# Side chains at a nanobody interface with a Geodermatophilaceae metal-binding protein

A proline one residue from the C-terminus is the landmark of this site on the target, a metal-binding protein from Geodermatophilaceae. The site takes in that tail and a largely nonpolar strand surface.

Target sequence: MSRRPVPGGDAGGPLVALCVGHRCAALRRLAGTADGVDQLAEAVRHTTGAVLVTADCLGRCDRAALAGLAHRSPGTGRPGPALWVSEVQTPERTAGLVAWVNAGGPGVAGTATDLPECLRAAVAGVGPPLRPA

Starting nanobody (VHH): QVQLVESGGGVVQPGRSLRLSCAASGFTIGDYNMGWYRQAPGKQRELVASINGDDGSTYYADSVKGRFTISRDNSKNTMYLQMNSLKPEDTAVYYCAKEYEIGGTKFVEVWGQGTQVTVSS

Structure prediction before any mutation:
């Protein structure tokens, strides 16, 4: 039996949790990727089910911008475990995040297997699921 | 499409009250953490009040505690901020936000457009 989204349900898709506070913005300017947040937001807008969530300060971004990558379940929209990636301000990882979103967020269901190599090499850990409530 | 629309801002004298509304569409507000933020000229945006989607518990910044009350009406898919005893320091653009929490850190998916509150003589 194939699974289909329930009527009125969520299609699911990638979720990116991104630091956009003053420190992270400074890191992006220094790396030459000041437009990276806008590029990622554009990719999210054009990818079915994709969600971008942001915070001003993660408390752990002293020298590296962080991003959390997760997949939201079809039907419920609830995210699975997040893979935390460091140094996402670099041009390579900015482009990698955009490409990962455009591709529908493959490989995040608890593993880093299908992440672009530049992101996979920078995985700092697995964290709790992002909670919708 | 997820949208938040604030209303109820205006110009009032100190000591008066205002009630802000945040109408949500594209999702059910009772399922998510929601918050009110404000940004005064030349300052960073700050959290004013929030309401937890799981249990309805509330948080208030110290500067507004006892004067402001966050609430929601799930039947209207609308969140409110009752602002009493307004002070000139409360002057700001007020935004509502759909929030996620990861490891104790709040993230925002969507902001409203903002509504101006000005408290002056």
């Amino acid at each position: 039996m194939s699974r289909r989204p329930v009527p009125g349900g969520d299609a699911g898709g990638p979720l990116v949790a991104l630091c956009v506070g003053h420190r992270c913005a400074a890191l992006r300017r220094l790396a030459g990727t000041a437009d990276g947040v806008d590029q990622l937001a554009e990719a999210v807008r054009h990818t079915t089910g994709a969600v971008l969530v942001t915070a001003d300060c993660l408390g752990r971004c002293d020298r590296a911008a962080l991003a959390g990558l997760a997949h939201r379940s079809p039907g419920t929209g609830r995210p699975g475990p997040a893979l935390w990636v460091s140094e996402v301000q670099t041009p390579e990882r900015t482009a990698g995040l955009v490409a990962w979103v455009n591709a529908g967020g493959p490989g995040v269901a608890g593993t880093a297997t299908d992440l672009p190599e530049c992101l996979r090499a920078a995985v700092a850990g697995v964290g709790p699921p992002l909670r919708p409530a | 499409q997820v949208q938040l629309v604030e209303s109820g801002g205006g110009v009032v004298q100190p000591g008066r009250s205002l009630r802000l509304s945040c109408a949500a569409s594209g999702f059910t507000i009772g399922d998510y953490n929601m918050g009110w933020y404000r940004q005064a000229p030349g300052k960073q945006r700050e959290l004013v009040a929030s309401i937890n989607g799981d249990d309805g518990s509330t948080y208030y910044a110290d500067s507004v505690k006892g004067r402001f009350t966050i609430s929601r009406d799930n039947s209207k898919n609308t969140m409110y901020l009752q602002m009493n005893s307004l002070k000139p320091e409360d002057t700001a653009v007020y935004y509502c936000a759909k929030e996620y929490e990861i490891g104790g850190t709040k993230f925002v998916e969507v902001w409203g457009q903002g509504t101006q509150v000005t408290v002056s003589s």

All structures were predicted, and effects on binding were judged from those modelled interfaces rather than measured. Numbering runs sequentially along each chain, not by an antibody scheme.

In the starting model, binder Tyr32 in CDR1 rested on target Pro132, while CDR3 reached both tail and strands. Each variant was built on the running best, and its substitutions were carried forward only where stated.

## The binder loops around the target's tail

The first variant, p.Gly53Pro, replaced a CDR2 glycine that grazed target Ala133. On this prediction, it would make binding weaker. The complex could no longer be modelled with confidence, perhaps because proline's ring forbids backbone angles that are open to glycine.

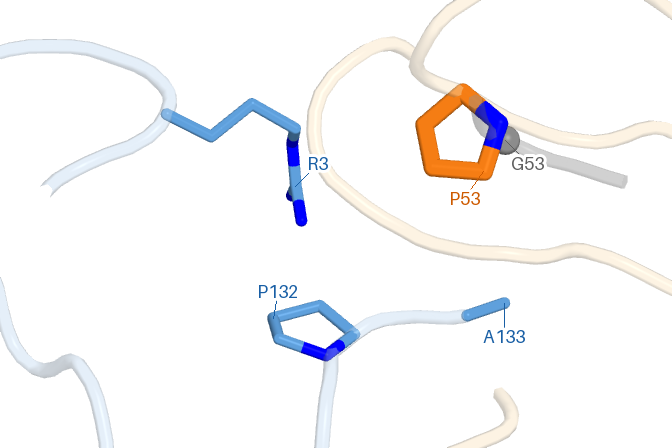
The p.Gly53Pro substitution, with the old residue in gray, the new one in orange, and target Arg3, Pro132 and Ala133 in blue. In every panel, a dashed line is a polar contact in that particular model; the text goes by what most predictions agree on, which may be fewer bonds.

In p.Gly30Ser/p.Asn33Ser/p.Glu99Leu, binder Gly30 had no consistent target contact, Asn33 brushed target Pro132 and Ala133, and Glu99 just reached Pro132. The predicted verdict was an improvement, and this became the running best. Ser33 formed a backbone-to-backbone hydrogen bond with target Pro132, while Ser30 stayed off the target and Leu99 remained marginal. The smaller serine may have let the chains approach, but no substitution was tested alone.

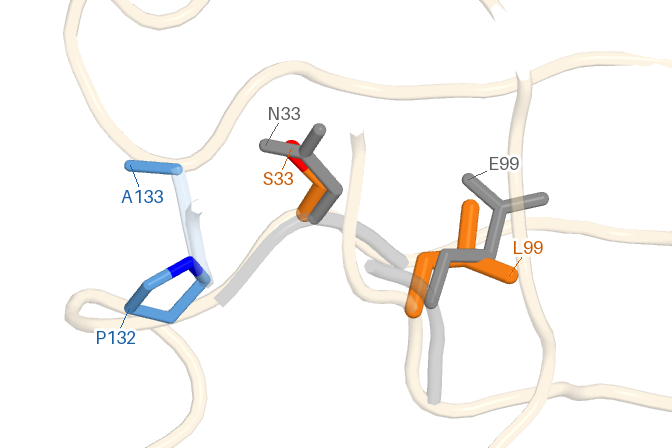
The p.Asn33Ser and p.Glu99Leu substitutions with target Pro132 and Ala133.

## CDR3 on the target's strands

Next, p.Glu109Ile changed a CDR3 glutamate lying against target Val51 and Val53. With this substitution, binding was expected to be far poorer. No reliable binding mode emerged. Isoleucine might seem a natural partner for valines, but glutamate's methylenes could already have supplied that contact, with a solvent-exposed charge and no bulky branch near the backbone.

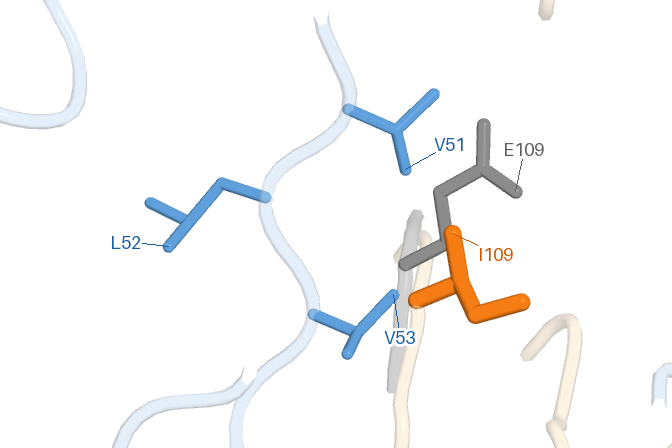
The p.Glu109Ile variant laid onto the earlier pose, with target Val51, Leu52 and Val53.

The variant p.Tyr32Val/p.Tyr100Arg/p.Phe107Leu exchanged three aromatics. Binder Tyr32 sat on target Pro132; Tyr100 spanned target Leu15, Val53, Pro79 and Leu130 through Pro132; and Phe107 covered target Ala17, Val53 through Ala55, Leu58 and Leu130. Together the changes were predicted to impair binding severely. The nanobody's placement became uncertain, plausibly because broad rings had covered these nonpolar surfaces better than smaller or charged groups could. The individual costs could not be separated.

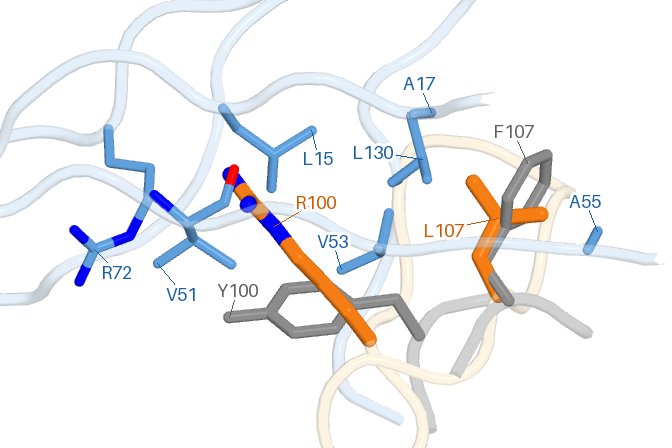
The p.Phe107Leu and p.Tyr100Arg substitutions on the earlier pose, with target residues including Leu15, Ala17, Val53 and Leu130.

## CDR2 and CDR3 along the tail

In p.Gly53Asp/p.Ile102Phe/p.Val108Ile, binder Gly53 had skimmed target Ala133, Ile102 had leaned on target Pro128 and Leu130, and Val108 had shared a backbone hydrogen bond with target Thr54. By this prediction, the trio would make binding much weaker. There was no dependable complex to inspect. All three residues grew, so crowding was possible at any of them.

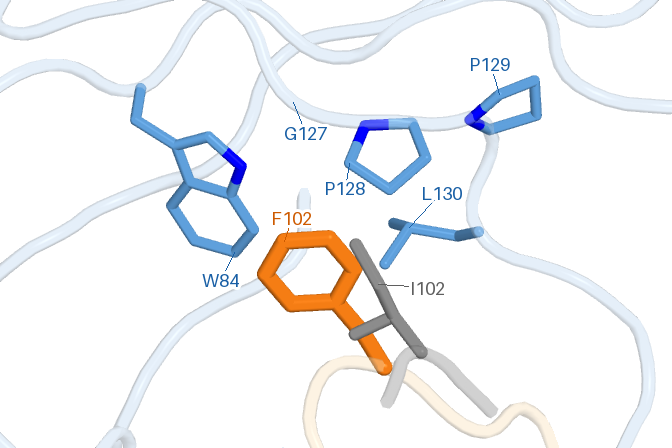
The p.Ile102Phe substitution with target Trp84 and Gly127 through Leu130.

The single substitution p.Gly53Glu revisited the glycine at the edge of target Ala133. In sum, it was a large predicted setback. The model did not settle on a pose. An acid near the target's terminal carboxylate could be repelled, but loss of glycine's flexibility would also account for the proline result.

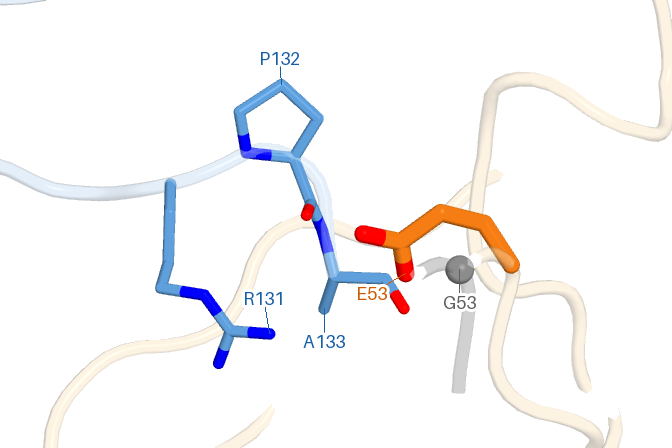
The p.Gly53Glu substitution with target Arg131, Pro132 and Ala133.

Then p.Leu99Glu/p.Ile102Phe/p.Val108Ile restored glutamate where binder Leu99 grazed target Pro132. It also enlarged Ile102, on target Pro128 and Leu130, and Val108, paired with target Thr54. If these changes were made, binding was expected to be much poorer. The interface could not be placed reliably. The recurring Phe102 and Ile108 pair was a suspect, though the reversion may also have mattered.

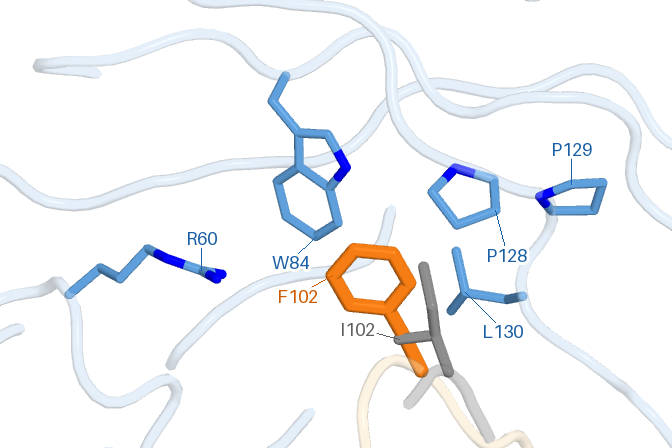
The p.Ile102Phe substitution with target Arg60, Trp84 and Pro128 through Leu130.

With p.Ile102Leu, the binder residue resting on target Pro128 and Leu130 was swapped for its isomer. This was predicted to improve binding greatly, and Leu102 joined the running best. Leucine touched the same target residues, so its partners alone did not explain the gain. Moving the branch one carbon outward may have eased the CDR3 backbone or given a closer nonpolar fit.

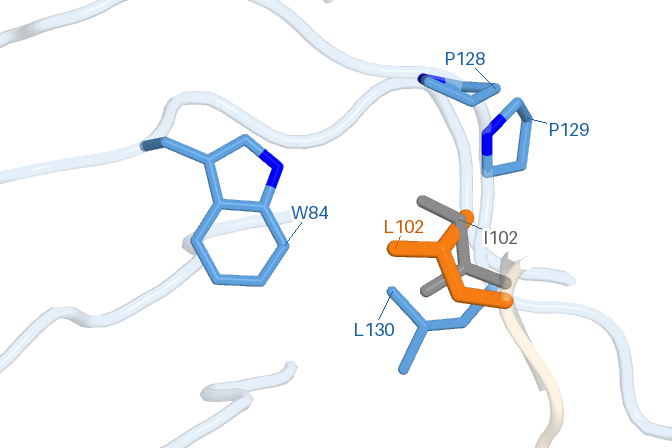
The p.Ile102Leu substitution with target Trp84, Pro128, Pro129 and Leu130.

In p.Ser30Gly/p.Gly53Pro/p.Leu99Ile, binder Ser30 had no lasting target partner, while Gly53 and Leu99 lightly touched target Ala133 and Pro132, respectively. As modelled, the combination would make binding far weaker. Gly30 stayed clear, Pro53 settled against target Ala133, Ile99 brushed target Arg131 and Pro132, and binder Leu102 gained target Trp84. However, binder Gln44 lost a hydrogen bond to target His22, and binder Asp54 lost its packing against Ala133. Proline may have displaced its neighbour, and the new contacts apparently did not compensate.

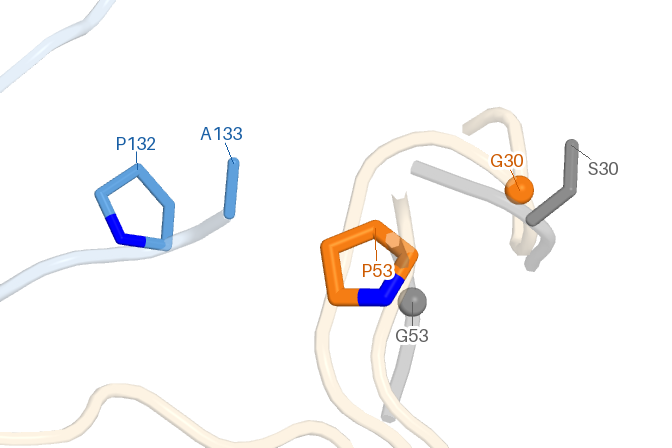
The p.Gly53Pro and p.Ser30Gly substitutions with target Pro132 and Ala133.

## The strand edge and the CDR3 backbone

The substitution p.Val108Pro altered the binder residue whose main chain bonded to that of target Thr54. The computed verdict was a major setback. No credible docking remained. Proline lacks an amide hydrogen and fits poorly into paired strands, either of which could have disrupted this connection.

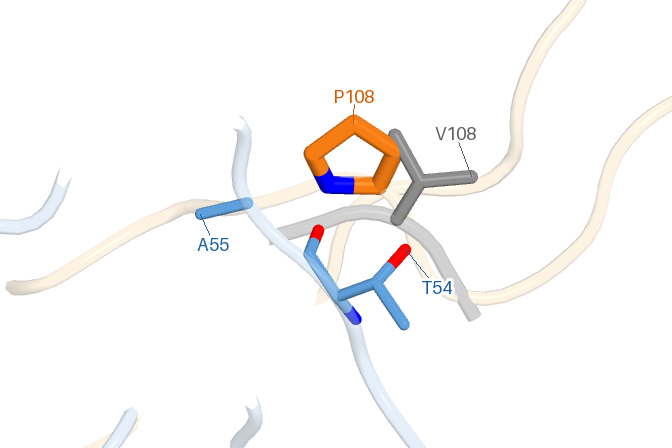
The p.Val108Pro variant laid onto the earlier pose, with target Thr54 and Ala55.

In p.Asp31Thr/p.Leu102Thr/p.Phe107Arg, binder Asp31 had brushed target Pro132 and Ala133, and Leu102 had covered target Pro128 and Leu130. Phe107 had occupied the target patch around Ala17, Val53 and Leu58, by now including Trp84. With these substitutions, binding was expected to be far poorer. The resulting pose was unreliable. Burying arginine in a nonpolar patch could have been costly, as could the shorter, polar Thr102, but neither was tested alone.

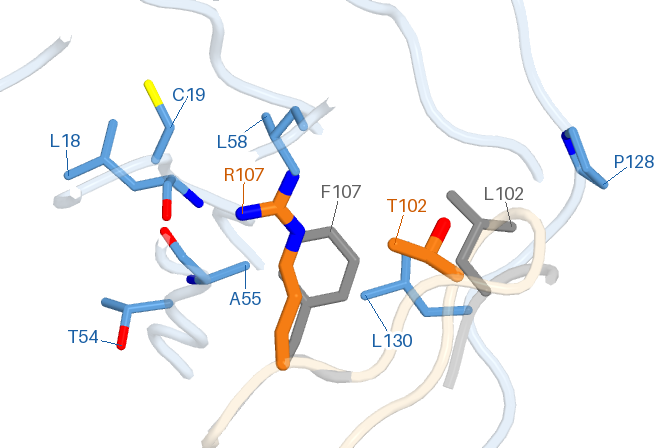
The p.Phe107Arg and p.Leu102Thr substitutions on the earlier pose, with target residues including Ala55, Leu58, Pro128 and Leu130.

The variant p.Asn52Asp/p.Leu102Phe/p.Val108Ile changed binder Asn52, just within reach of target Ala133, along with Leu102 on target Pro128 and Leu130 and Val108 opposite target Thr54. It was predicted to impair binding badly. As with the earlier variants containing Phe102 and Ile108, no convincing complex formed. The pair may have been too bulky, but the two were never tried apart.

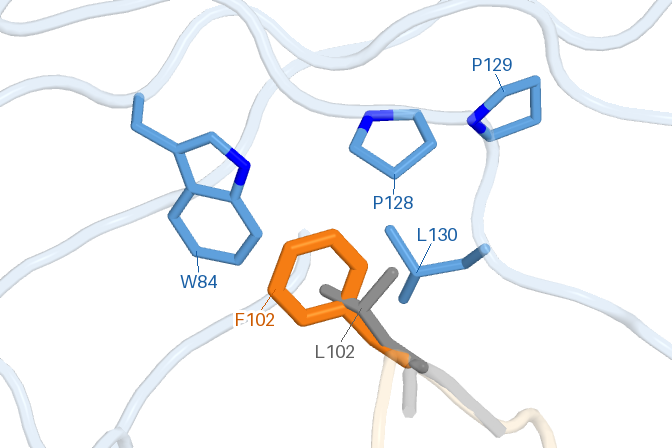
The p.Leu102Phe substitution with target Trp84 and Pro128 through Leu130.

All three binder residues changed in p.Ser33Ile/p.Glu101Asp/p.Val108Asn had made main-chain hydrogen bonds, to target Pro132, Arg131 and Thr54, respectively. On this prediction, the changes would make binding much weaker. The nanobody had no well-defined position. Side chains influence backbone shape, so these replacements may have disturbed bonds in which they took no direct part.

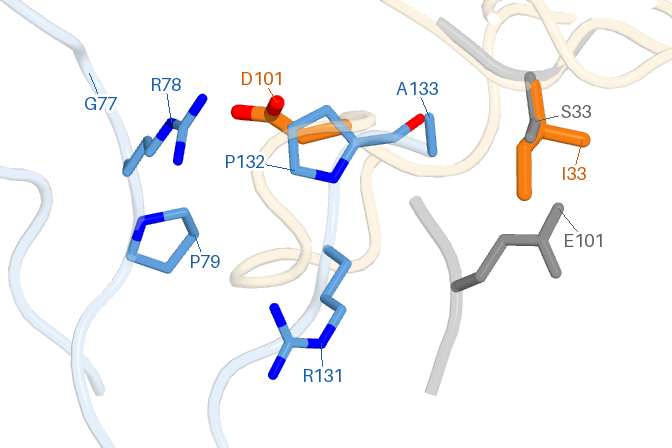
The p.Ser33Ile and p.Glu101Asp substitutions on the earlier pose, with target Gly77 through Pro79 and Arg131 through Ala133.

On its own, p.Val108Asn put a polar amide on the binder residue paired with target Thr54. The outcome was a large predicted setback. This one change was enough to leave the docking uncertain. Valine favors an extended strand far more than asparagine or proline does, which could explain both results. Isoleucine also favors strands, so its variants would need another explanation, such as bulk or the accompanying substitutions.

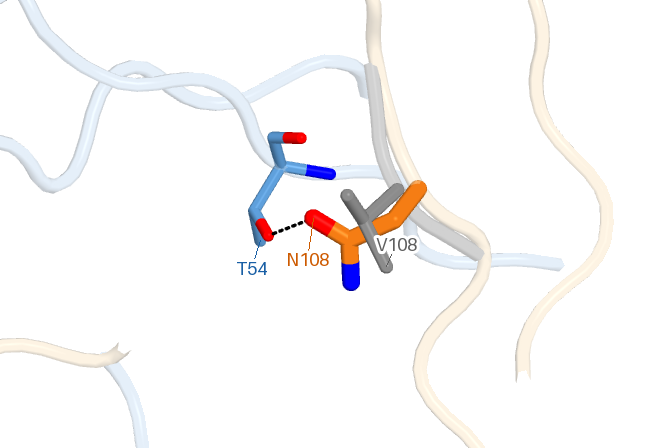
The p.Val108Asn substitution with target Thr54.

## Between strand and tail

Next, p.Tyr100Leu replaced the CDR3 ring that bridged target Val53, Pro79, Leu130, Arg131 and Pro132. With leucine there, binding was expected to be much poorer. The prediction offered no trustworthy arrangement. Leucine kept the hydrophobicity but presumably lacked the reach and flat face to span strand and tail.

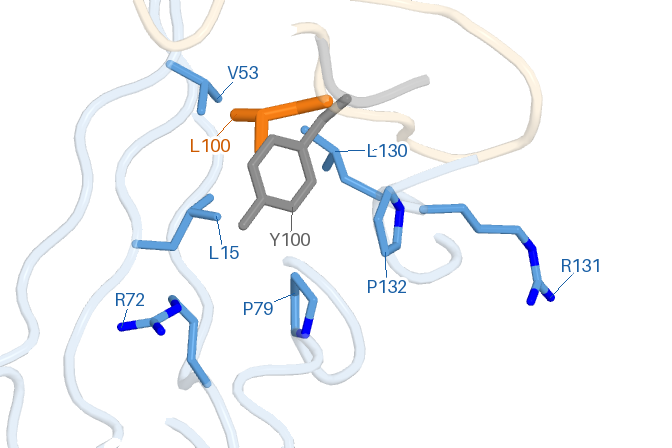
The p.Tyr100Leu variant on the earlier pose, with target residues including Val53, Pro79, Leu130 and Pro132.

In p.Asp31Ser/p.Asp54Met/p.Tyr100Met, the same bridging tyrosine changed together with binder Asp31, which skimmed target Pro132 and Ala133, and Asp54, which lay against Ala133. As modelled, the set would impair binding heavily. No clear interface was recovered. Flexible methionine may have been no better a stand-in for the ring than leucine, though removing two acids clouded the comparison.

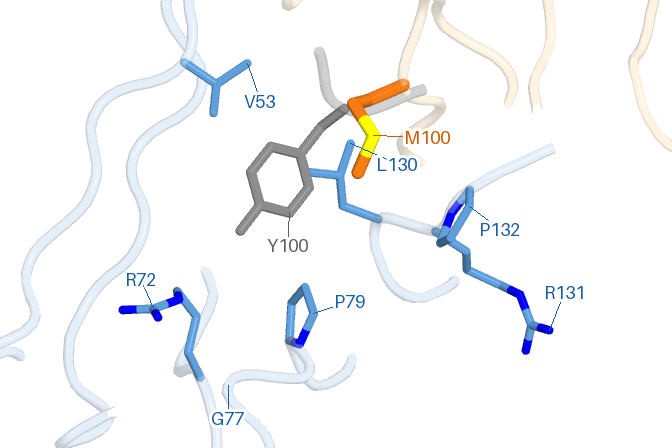
The p.Tyr100Met substitution with target residues including Val53, Arg72, Pro79 and Pro132.

## CDR1 and CDR2 at the rim

The substitution p.Ile29Phe enlarged a CDR1 residue with no persistent target contact. On this prediction, it would make binding stronger, and Phe29 entered the running best. Phenylalanine also stayed off the target, and binder Gln44 lost its hydrogen bond to target His22, so the contacts did not explain the gain. Better packing within the nanobody may have steadied CDR1.

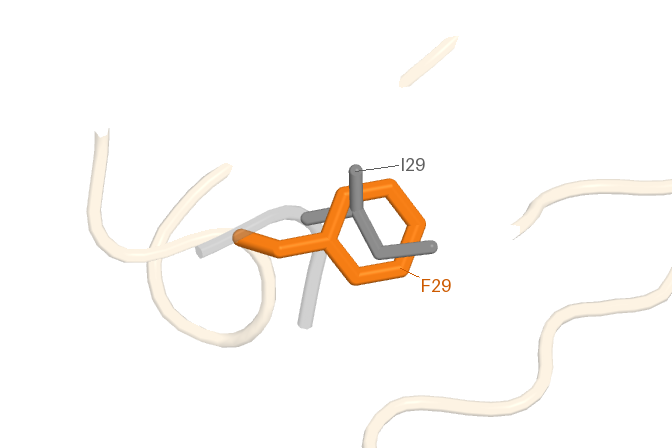
The p.Ile29Phe substitution, with no target residue near enough to be drawn.

With p.Gly53Trp, a large ring replaced the glycine that grazed target Ala133. In summary, it was a major predicted setback. The model lost any assured binding mode. Rigid, acidic and aromatic replacements had now each fared worse alone, suggesting that this turn needed glycine's flexibility or small size.

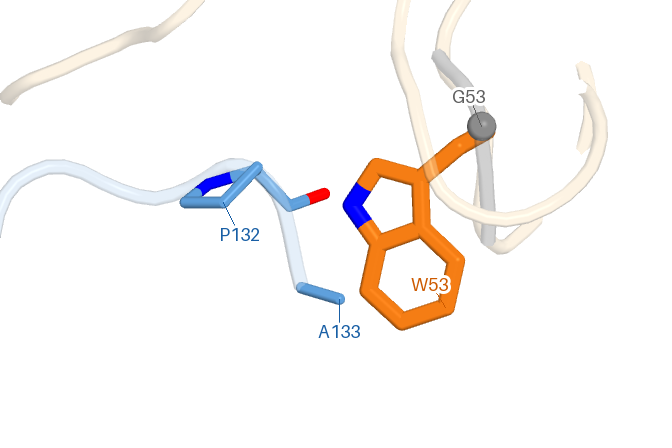
The p.Gly53Trp substitution with target Pro132 and Ala133.

## The interface as a whole

The overall best design carried p.Ile29Phe/p.Gly30Ser/p.Asn33Ser/p.Glu99Leu/p.Ile102Leu. It had a confidently modelled interface and was predicted to bind far better than the start.

Final sequence: QVQLVESGGGVVQPGRSLRLSCAASGFTFSDYSMGWYRQAPGKQRELVASINGDDGSTYYADSVKGRFTISRDNSKNTMYLQMNSLKPEDTAVYYCAKLYELGGTKFVEVWGQGTQVTVSS

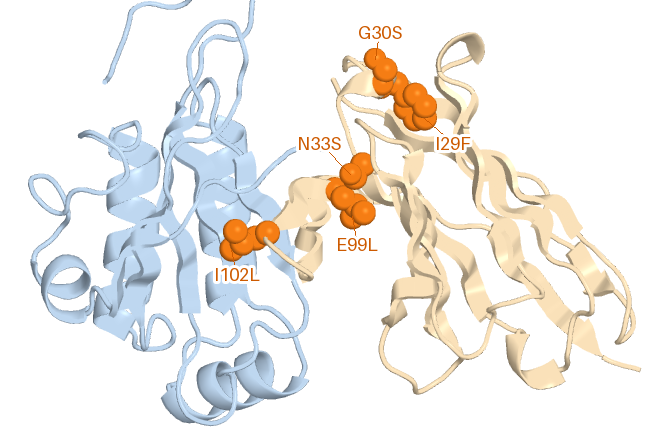
The final complex, with the target in pale blue, the binder in pale orange and the side chains that differ from the start as orange spheres.

The predictions favored a CDR3 that covered the target's nonpolar surface, with an aromatic Tyr100 between strand and tail and leucine at 102 against target Pro128 and Leu130. They also appeared to favor rings at binder Phe107, on the strands, and Tyr32, on target Pro132, though these were only changed in combination. Beside target Val51 and Val53, Glu109 was preferred to isoleucine.

The favored design held the target's backbone through binder Ser33, Glu101 and a strand-forming Val108, bonded to target Pro132, Arg131 and Thr54, respectively. Binder Asp54 added a salt bridge to target Arg131, while Gly53 and Phe29 plausibly supported the loop shapes. The predictions argued against adding a side chain at binder position 53, removing the ring at 100, or placing proline or asparagine at 108. Less directly, they also argued against charge at 107 and against pairing Phe102 with Ile108.